A phenylalanine on a helix, with a glutamate one turn away, is the most distinctive residue of this site on a bacterial archease domain-containing protein. The binder is a nanobody, numbered sequentially along its chain. All structures and binding outcomes here are computed predictions rather than measurements.

Target: MDKDNIDYKIIDHTADIGLEVYGKSKEELFLNAARGMFFLITDTQLIPARNKNRKYYTVNSNASNIEDLLVAWLSELLFIHATEFVIFDDYEIHSLTEQMIKSRAGAIKIKGSPYQVVREIKAITYHNLRIFQDRTGRWQANIVFDI

Starting nanobody: QVQLVESGGGPVEAGGSLRLSCAASGRTFSIRLMAWFRQAPGKEREFLSVLRVSSGYASIADSVKGRFTMSRDPAKITVYLQMNGLKPEDTAVYYCAAKRSFAAPGVFYPSGYDDWGQGTQVTVSS

Folding the sequences together gives this model.
């Protein structure tokens, strides 16, 4: 470790934010990734309320592998959020393979809701993205977002 | 190195319909979003719709929602704008645009897009 040189300073570029996401299954991992992304957007832990008025969107994605699939799925949610001005708080995964997800996601309009956008996410990145099981059988992913 | 070519414009009577096409060529694998804008005489370019190429999901501006729809040919990078219930105020040059990133800032503004077509004229007579 040679970082003690006080004659100069390395400028660290931290225009990104990340999540470490866990799940007992791949489906739970995907759900928790979406919940985490919208937590970063709203600084609010979103829990579906049974009697909220929601609009439901079909959110299907295909990709060549599970990591690309997670990016594709989160990117679709992010795109709908950004263009329809909604916050997702309810998710139903109907099918998940290594290459395909079929899902339904419920969202509420930002205007008139208790939620506020406090962080703009520009994109989900592929930076160091890996989905793996640890020794206990738990699924894990590290996800980096461009802000 | 992306070329966009719009077609399908022309004169149409009020209440009529037109379908615009935009075909992309060149390095099309880099295209993430495609959009339609229009520019009426003496006005700024107005956002109409944006489509995510990978999924086909389209978002339509409130001003034309219910009358205009955007879609794609899943086999190639070609997008369409179906325009129904046309009004004289829809008279404009219609432009297709492409964006190489998903970055949400700027999708509603012309400056957010990397490549543009030449435009196609739509003229709606009363």

At the start, the binder's Leu33, Val50, Arg52 and Tyr57 surround that phenylalanine, the target's Phe79. Every mutation below is in the binder.

## Trial 1

What happens with R32L+R52N, in CDR1 and CDR2? The design ranks far higher and becomes the best design so far. Leu32 meets the target's Ala123, where arginine had no steady partner. Asn52 trades a salt bridge to the target's Glu76 for a hydrogen bond, keeping Phe79 but leaving Ser75. The pose shifts: the binder's Phe102 reaches Leu78, while its Tyr57 leaves Phe79, Ile80 and Glu84 for Glu76. The shorter side chains may allow a better fit, but neither earns credit alone.

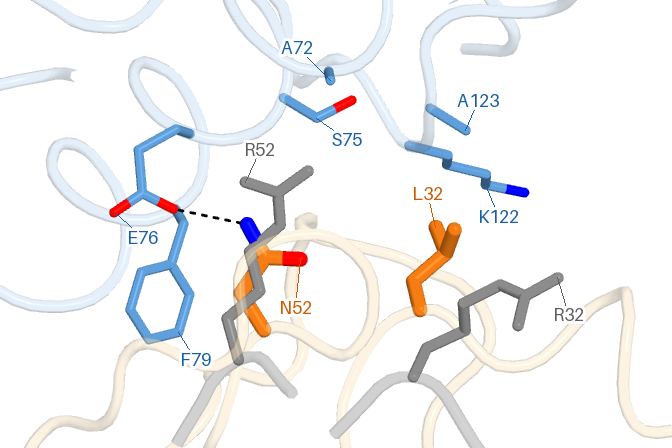
R52N and R32L near the target's Glu76, Phe79 and Ala123, with old side chains gray, new ones orange and target residues blue. Dashes in these pictures mark polar contacts in a single prediction; only those that persist from model to model count as bonds in the text.

## Trial 2

How does S30G+S54R+K99R fare? It is predicted to be helpful, and all three mutations carry forward. In CDR2, Ser54 only grazed the target's Ser75. Arg54 forms a salt bridge with Asp68, hydrogen-bonds to the Asn62 backbone and lies against Ala72. Positions 30 and 99 have no steady target contact before or after, so arginine is a tempting but unproven explanation.

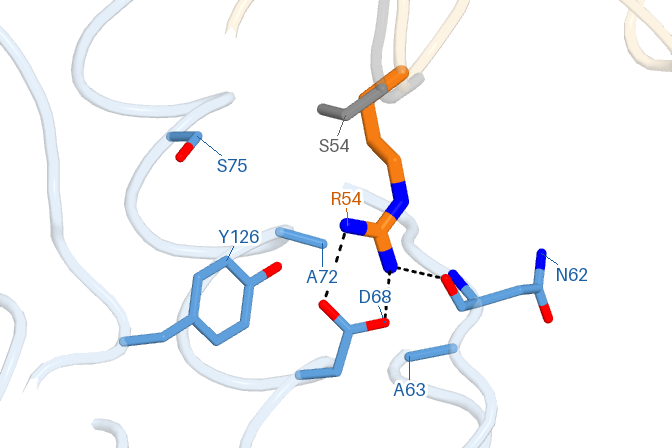
S54R beside the target's Asn62, Asp68 and Ala72.

## Trial 3

What about R54S+P105F, in CDR2 and CDR3? The pair is predicted to be harmless, but is not kept. Ser54 loses all of arginine's contacts. Where Pro105 rested against the target's Glu120, Phe105 makes a backbone hydrogen bond to it, as does the binder's Ala104. Either these bonds compensate, or Arg54 matters less than its contacts suggest.

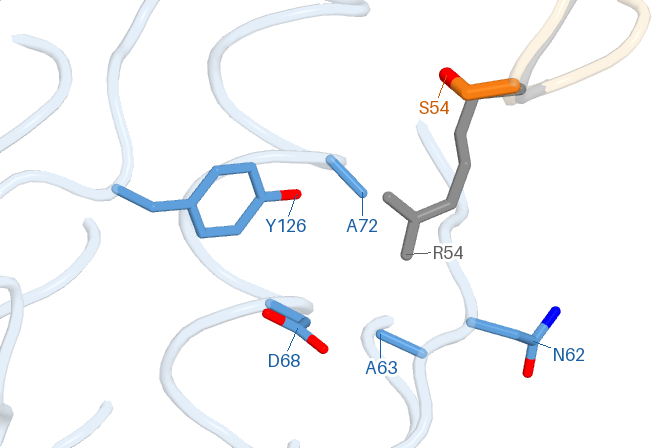
R54S with the target's Asn62, Asp68 and Ala72.

## Trial 4

What does F108K do in CDR3? The ranking is about the same, and Phe108 stays. Lysine touches the target's Thr83 and Phe85 as phenylalanine did, adding a hydrogen bond to the Thr83 backbone. Its long carbon chain can apparently stand in for the ring.

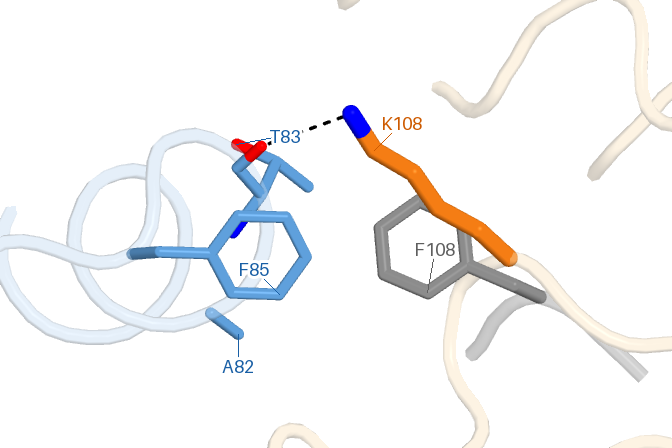
F108K near the target's Thr83 and Phe85.

## Trial 5

How does Y57R in CDR2 compare? This design is expected to be a stronger binder and becomes the best design so far. Tyrosine lay against the target's Glu76 and Phe79. Arginine keeps both, reaches Ile80, forms a salt bridge with Glu76 and hydrogen-bonds to the Thr58 backbone. A long chain with a positive tip likely suits this mix of hydrophobic and acidic surface.

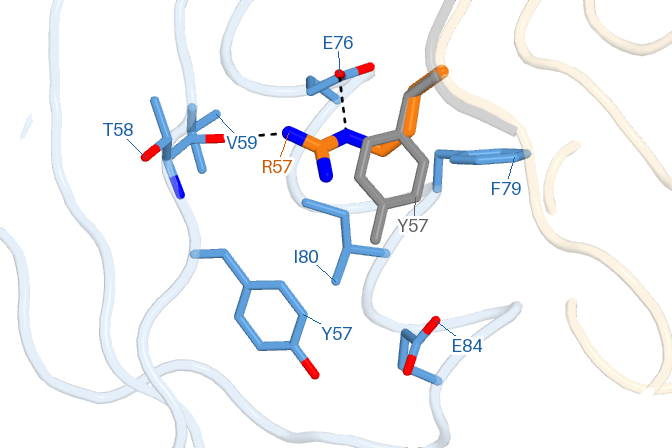
Y57R among the target's Thr58, Glu76, Phe79 and Ile80.

## Trial 6

What does P105F do alone? It is predicted to be harmless, with no gain, so proline remains. Phenylalanine only brushes the target's Glu120, where proline sat snugly, and the binder's Phe102 loses its packing against Lys122. The larger ring seems to find nothing useful to cover.

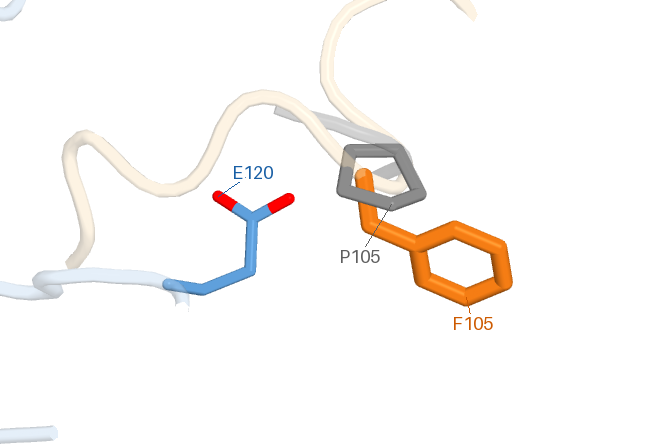
P105F beside the target's Glu120.

## Trial 7

What follows from N52R+A104S, in CDR2 and CDR3? The design ranks lower and is dropped. Arg52 replaces asparagine's hydrogen bond to the target's Glu76 with a salt bridge and touches Ser75. Ser104 keeps alanine's contact with Ala82 and adds hydrogen bonds to it and Glu120, while the binder's Arg54 leaves Ala72. Either mutation could be responsible, but extra polar contacts evidently do not guarantee improvement.

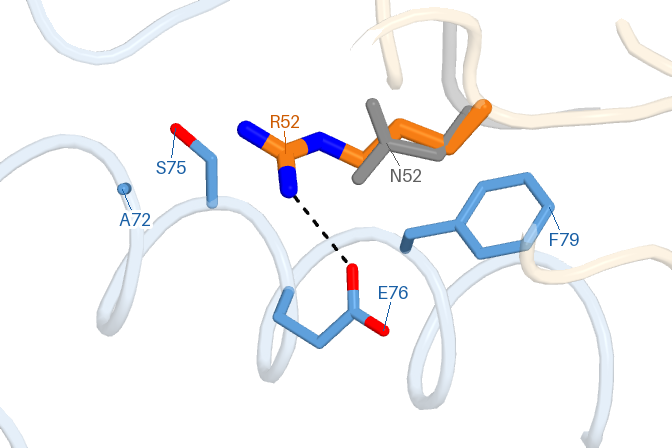
N52R near the target's Ser75, Glu76 and Phe79.

## Trial 8

Where does R57F leave the design? It is expected to be a much weaker binder, so Arg57 stays. Phenylalanine still touches the target's Glu76, but loses the salt bridge, the Thr58 backbone bond and contact with Phe79 and Ile80. A rigid, uncharged ring probably cannot serve these partners as arginine does.

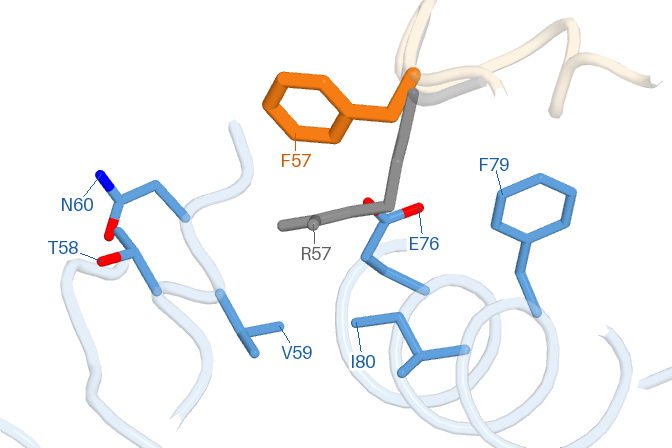
R57F with the target's Thr58, Glu76, Phe79 and Ile80.

## Trial 9

What is the effect of A58V in CDR2? The ranking hardly moves, and alanine is retained. Both side chains only skim the target's Phe79, suggesting that this position contributes little directly.

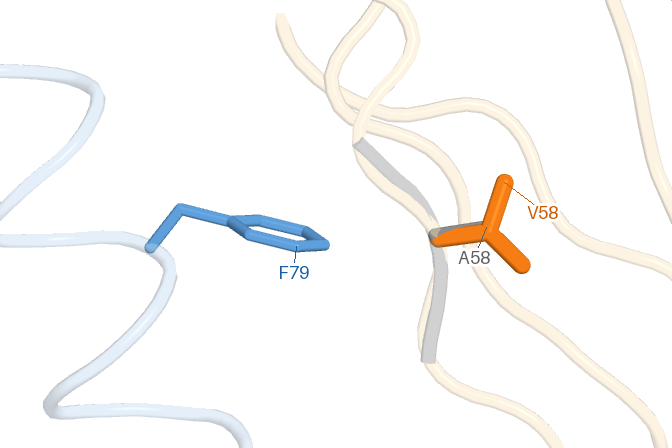
A58V near the target's Phe79.

## Trial 10

How does L33Y in CDR1 turn out? It is predicted to be harmful and is set aside. Tyrosine touches the target's Phe79 as leucine did, but the binder's Phe102 leaves Phe79 and picks up Ala123 and Ile124, while its Ser101 loses Lys122. The bulkier ring may crowd CDR3 out of place.

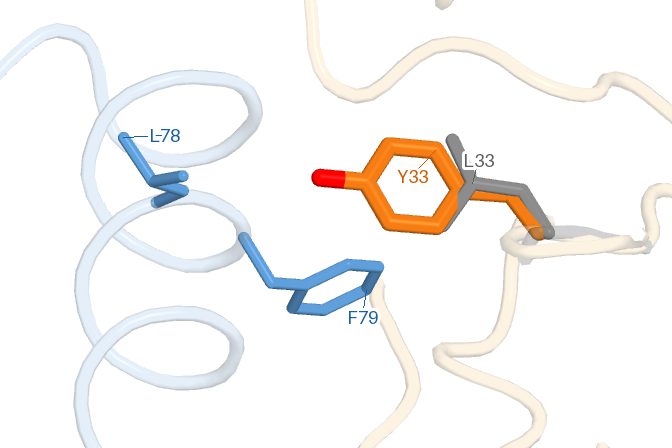
L33Y beside the target's Leu78 and Phe79.

## Trial 11

What comes of L51K+R54K+F108Y, across CDR2 and CDR3? The design ranks far lower and is discarded. Lys54 gives up the target's Asp68 and Ala72 and merely grazes Tyr126. Tyr108 keeps Thr83 and Phe85, adding a bond to the Thr83 backbone, while position 51 stays at the fringe of Phe79. Losing Arg54 was tolerated in trial 3, so the contacts do not readily explain so large a drop.

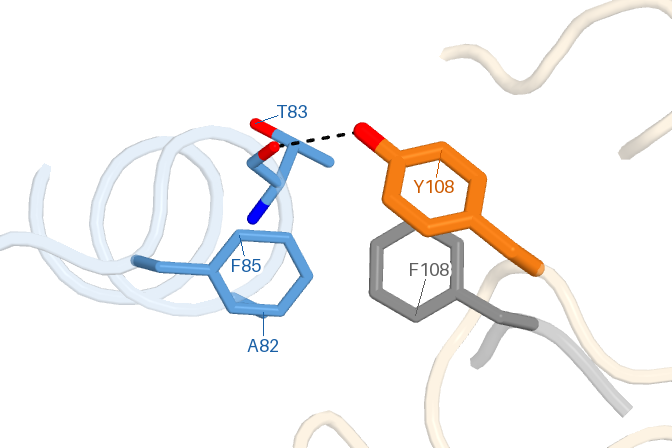
F108Y near the target's Thr83 and Phe85.

## Trial 12

What happens with L32R+L33P+R54S, in CDR1 and CDR2? A weaker binder is expected, and none is kept. Arg32 meets the target's Ala123 and bonds to the Ile124 backbone, where leucine made only glancing contact. However, Pro33 loses Phe79, and Ser54 loses Asp68 and Ala72. Uncovering part of Phe79 is a plausible cost, though it is not isolated here.

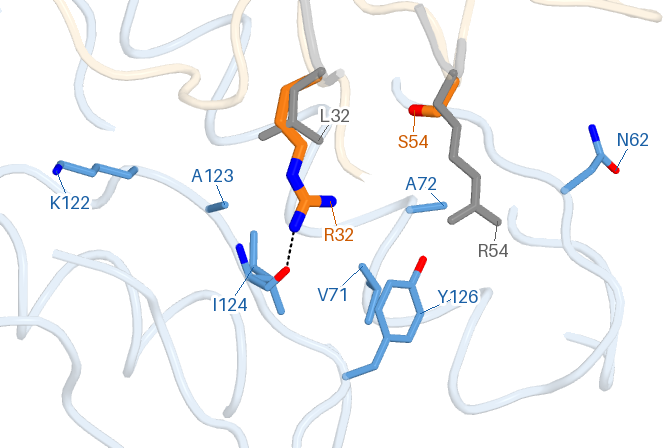
R54S and L32R with the target's Ala72, Ala123 and Ile124.

## Trial 13

How does F102I in CDR3 rank? It comes out about level, and Phe102 remains. Isoleucine no longer lies against the target's Lys122, but keeps the backbone hydrogen bond to it and still covers Ser75, Leu78 and Phe79. Hydrophobic bulk appears to be enough, aromatic or not.

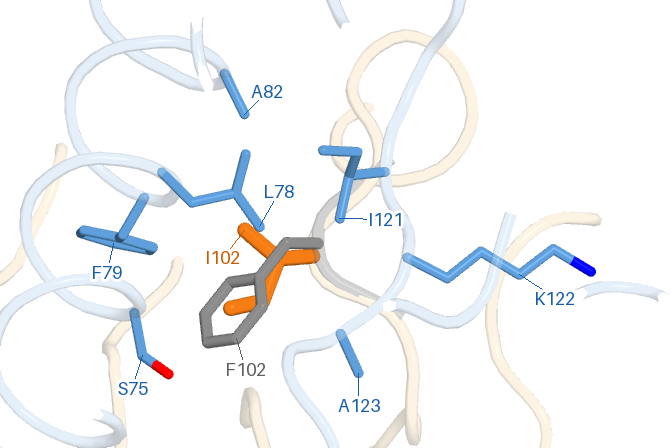
F102I among the target's Ser75, Leu78, Phe79 and Lys122.

## Trial 14

What does V50L+S55K do in CDR2? The pair is predicted to be very harmful and is rejected. Leu50 keeps the target's Phe79 and also reaches Thr83. Lys55 touches Glu76 but loses serine's hydrogen bond and forms no salt bridge, and the binder's Phe102 stops resting on Lys122. The lost bond or crowding from either larger side chain could be the cause.

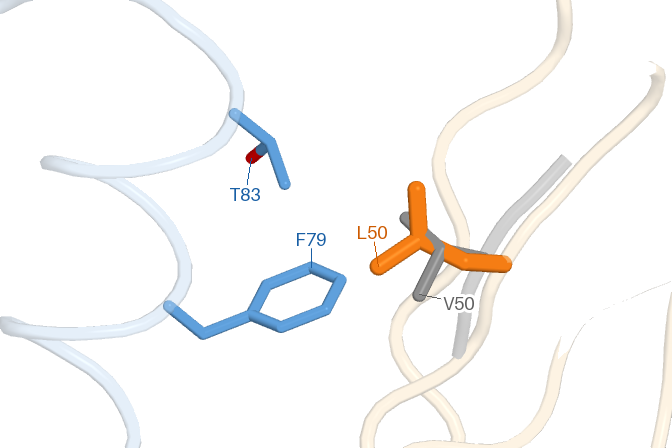
V50L near the target's Phe79 and Thr83.

## Trial 15

How about R57S+S101G, in CDR2 and CDR3? The design ranks lower, so neither carries forward. Ser57 hydrogen-bonds to the target's Glu76 and touches Phe79, but lacks arginine's salt bridge and its reach to Thr58 and Ile80. Gly101 has only slight contact with Lys122, which serine lay against. The result fits a preference for Arg57, although glycine may share the blame.

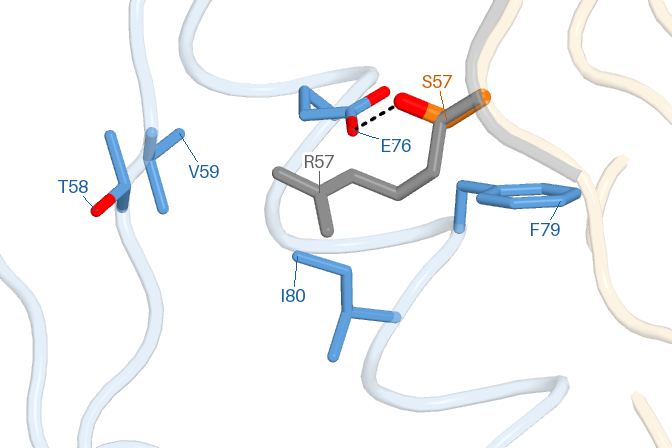
R57S with the target's Thr58, Glu76, Phe79 and Ile80.

## Trial 16

What does V50T in CDR2 change? It is predicted to be harmless, though no improvement, and valine stays. Threonine has nearly the same branched shape and keeps the contact with the target's Phe79, so a hydroxyl seems tolerable here.

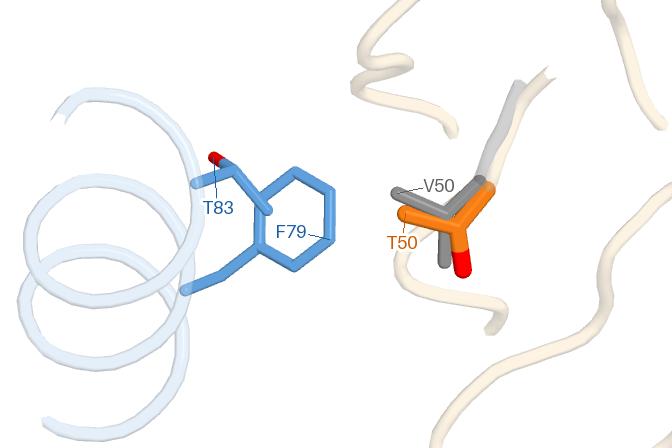
V50T near the target's Phe79 and Thr83.

## What the predictions favor

The best design overall comes from trial 5. It carries S30G+R32L+R52N+S54R+Y57R+K99R and ranks far higher than the start, with a confidently predicted interface.

Final nanobody: QVQLVESGGGPVEAGGSLRLSCAASGRTFGILLMAWFRQAPGKEREFLSVLNVRSGRASIADSVKGRFTMSRDPAKITVYLQMNGLKPEDTAVYYCAARRSFAAPGVFYPSGYDDWGQGTQVTVSS

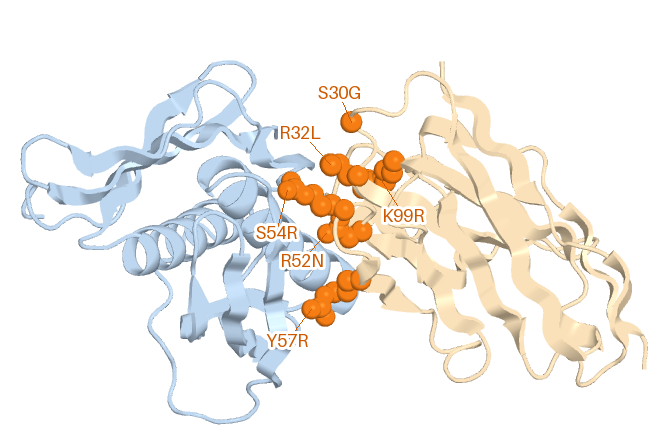
The final complex, with the target pale blue, the binder pale orange and side chains that differ from the start as orange spheres.

The predictions favor surrounding the target's Phe79 with the binder's Leu33, a small branched residue at 50 and a large hydrophobic one at 102, whose backbone also bonds to Lys122. The target's Glu76 is well served by short hydrogen-bonding side chains, Asn52 and Ser55, together with Arg57, the only mutation that improves the ranking alone.

The edges are more forgiving. The binder's Arg54 pairs with the target's Asp68 but is not shown to be essential. Binder position 105 accepts proline or phenylalanine, and 108 accepts phenylalanine or lysine against the target's Thr83 and Phe85.

The predictions argue most clearly against phenylalanine at binder position 57 and tyrosine at 33. Arginine at 52, proline at 33, leucine at 50, serine at 57 and lysine at 51, 54 or 55 also deserve caution, although each ranks lower only in combination with other mutations.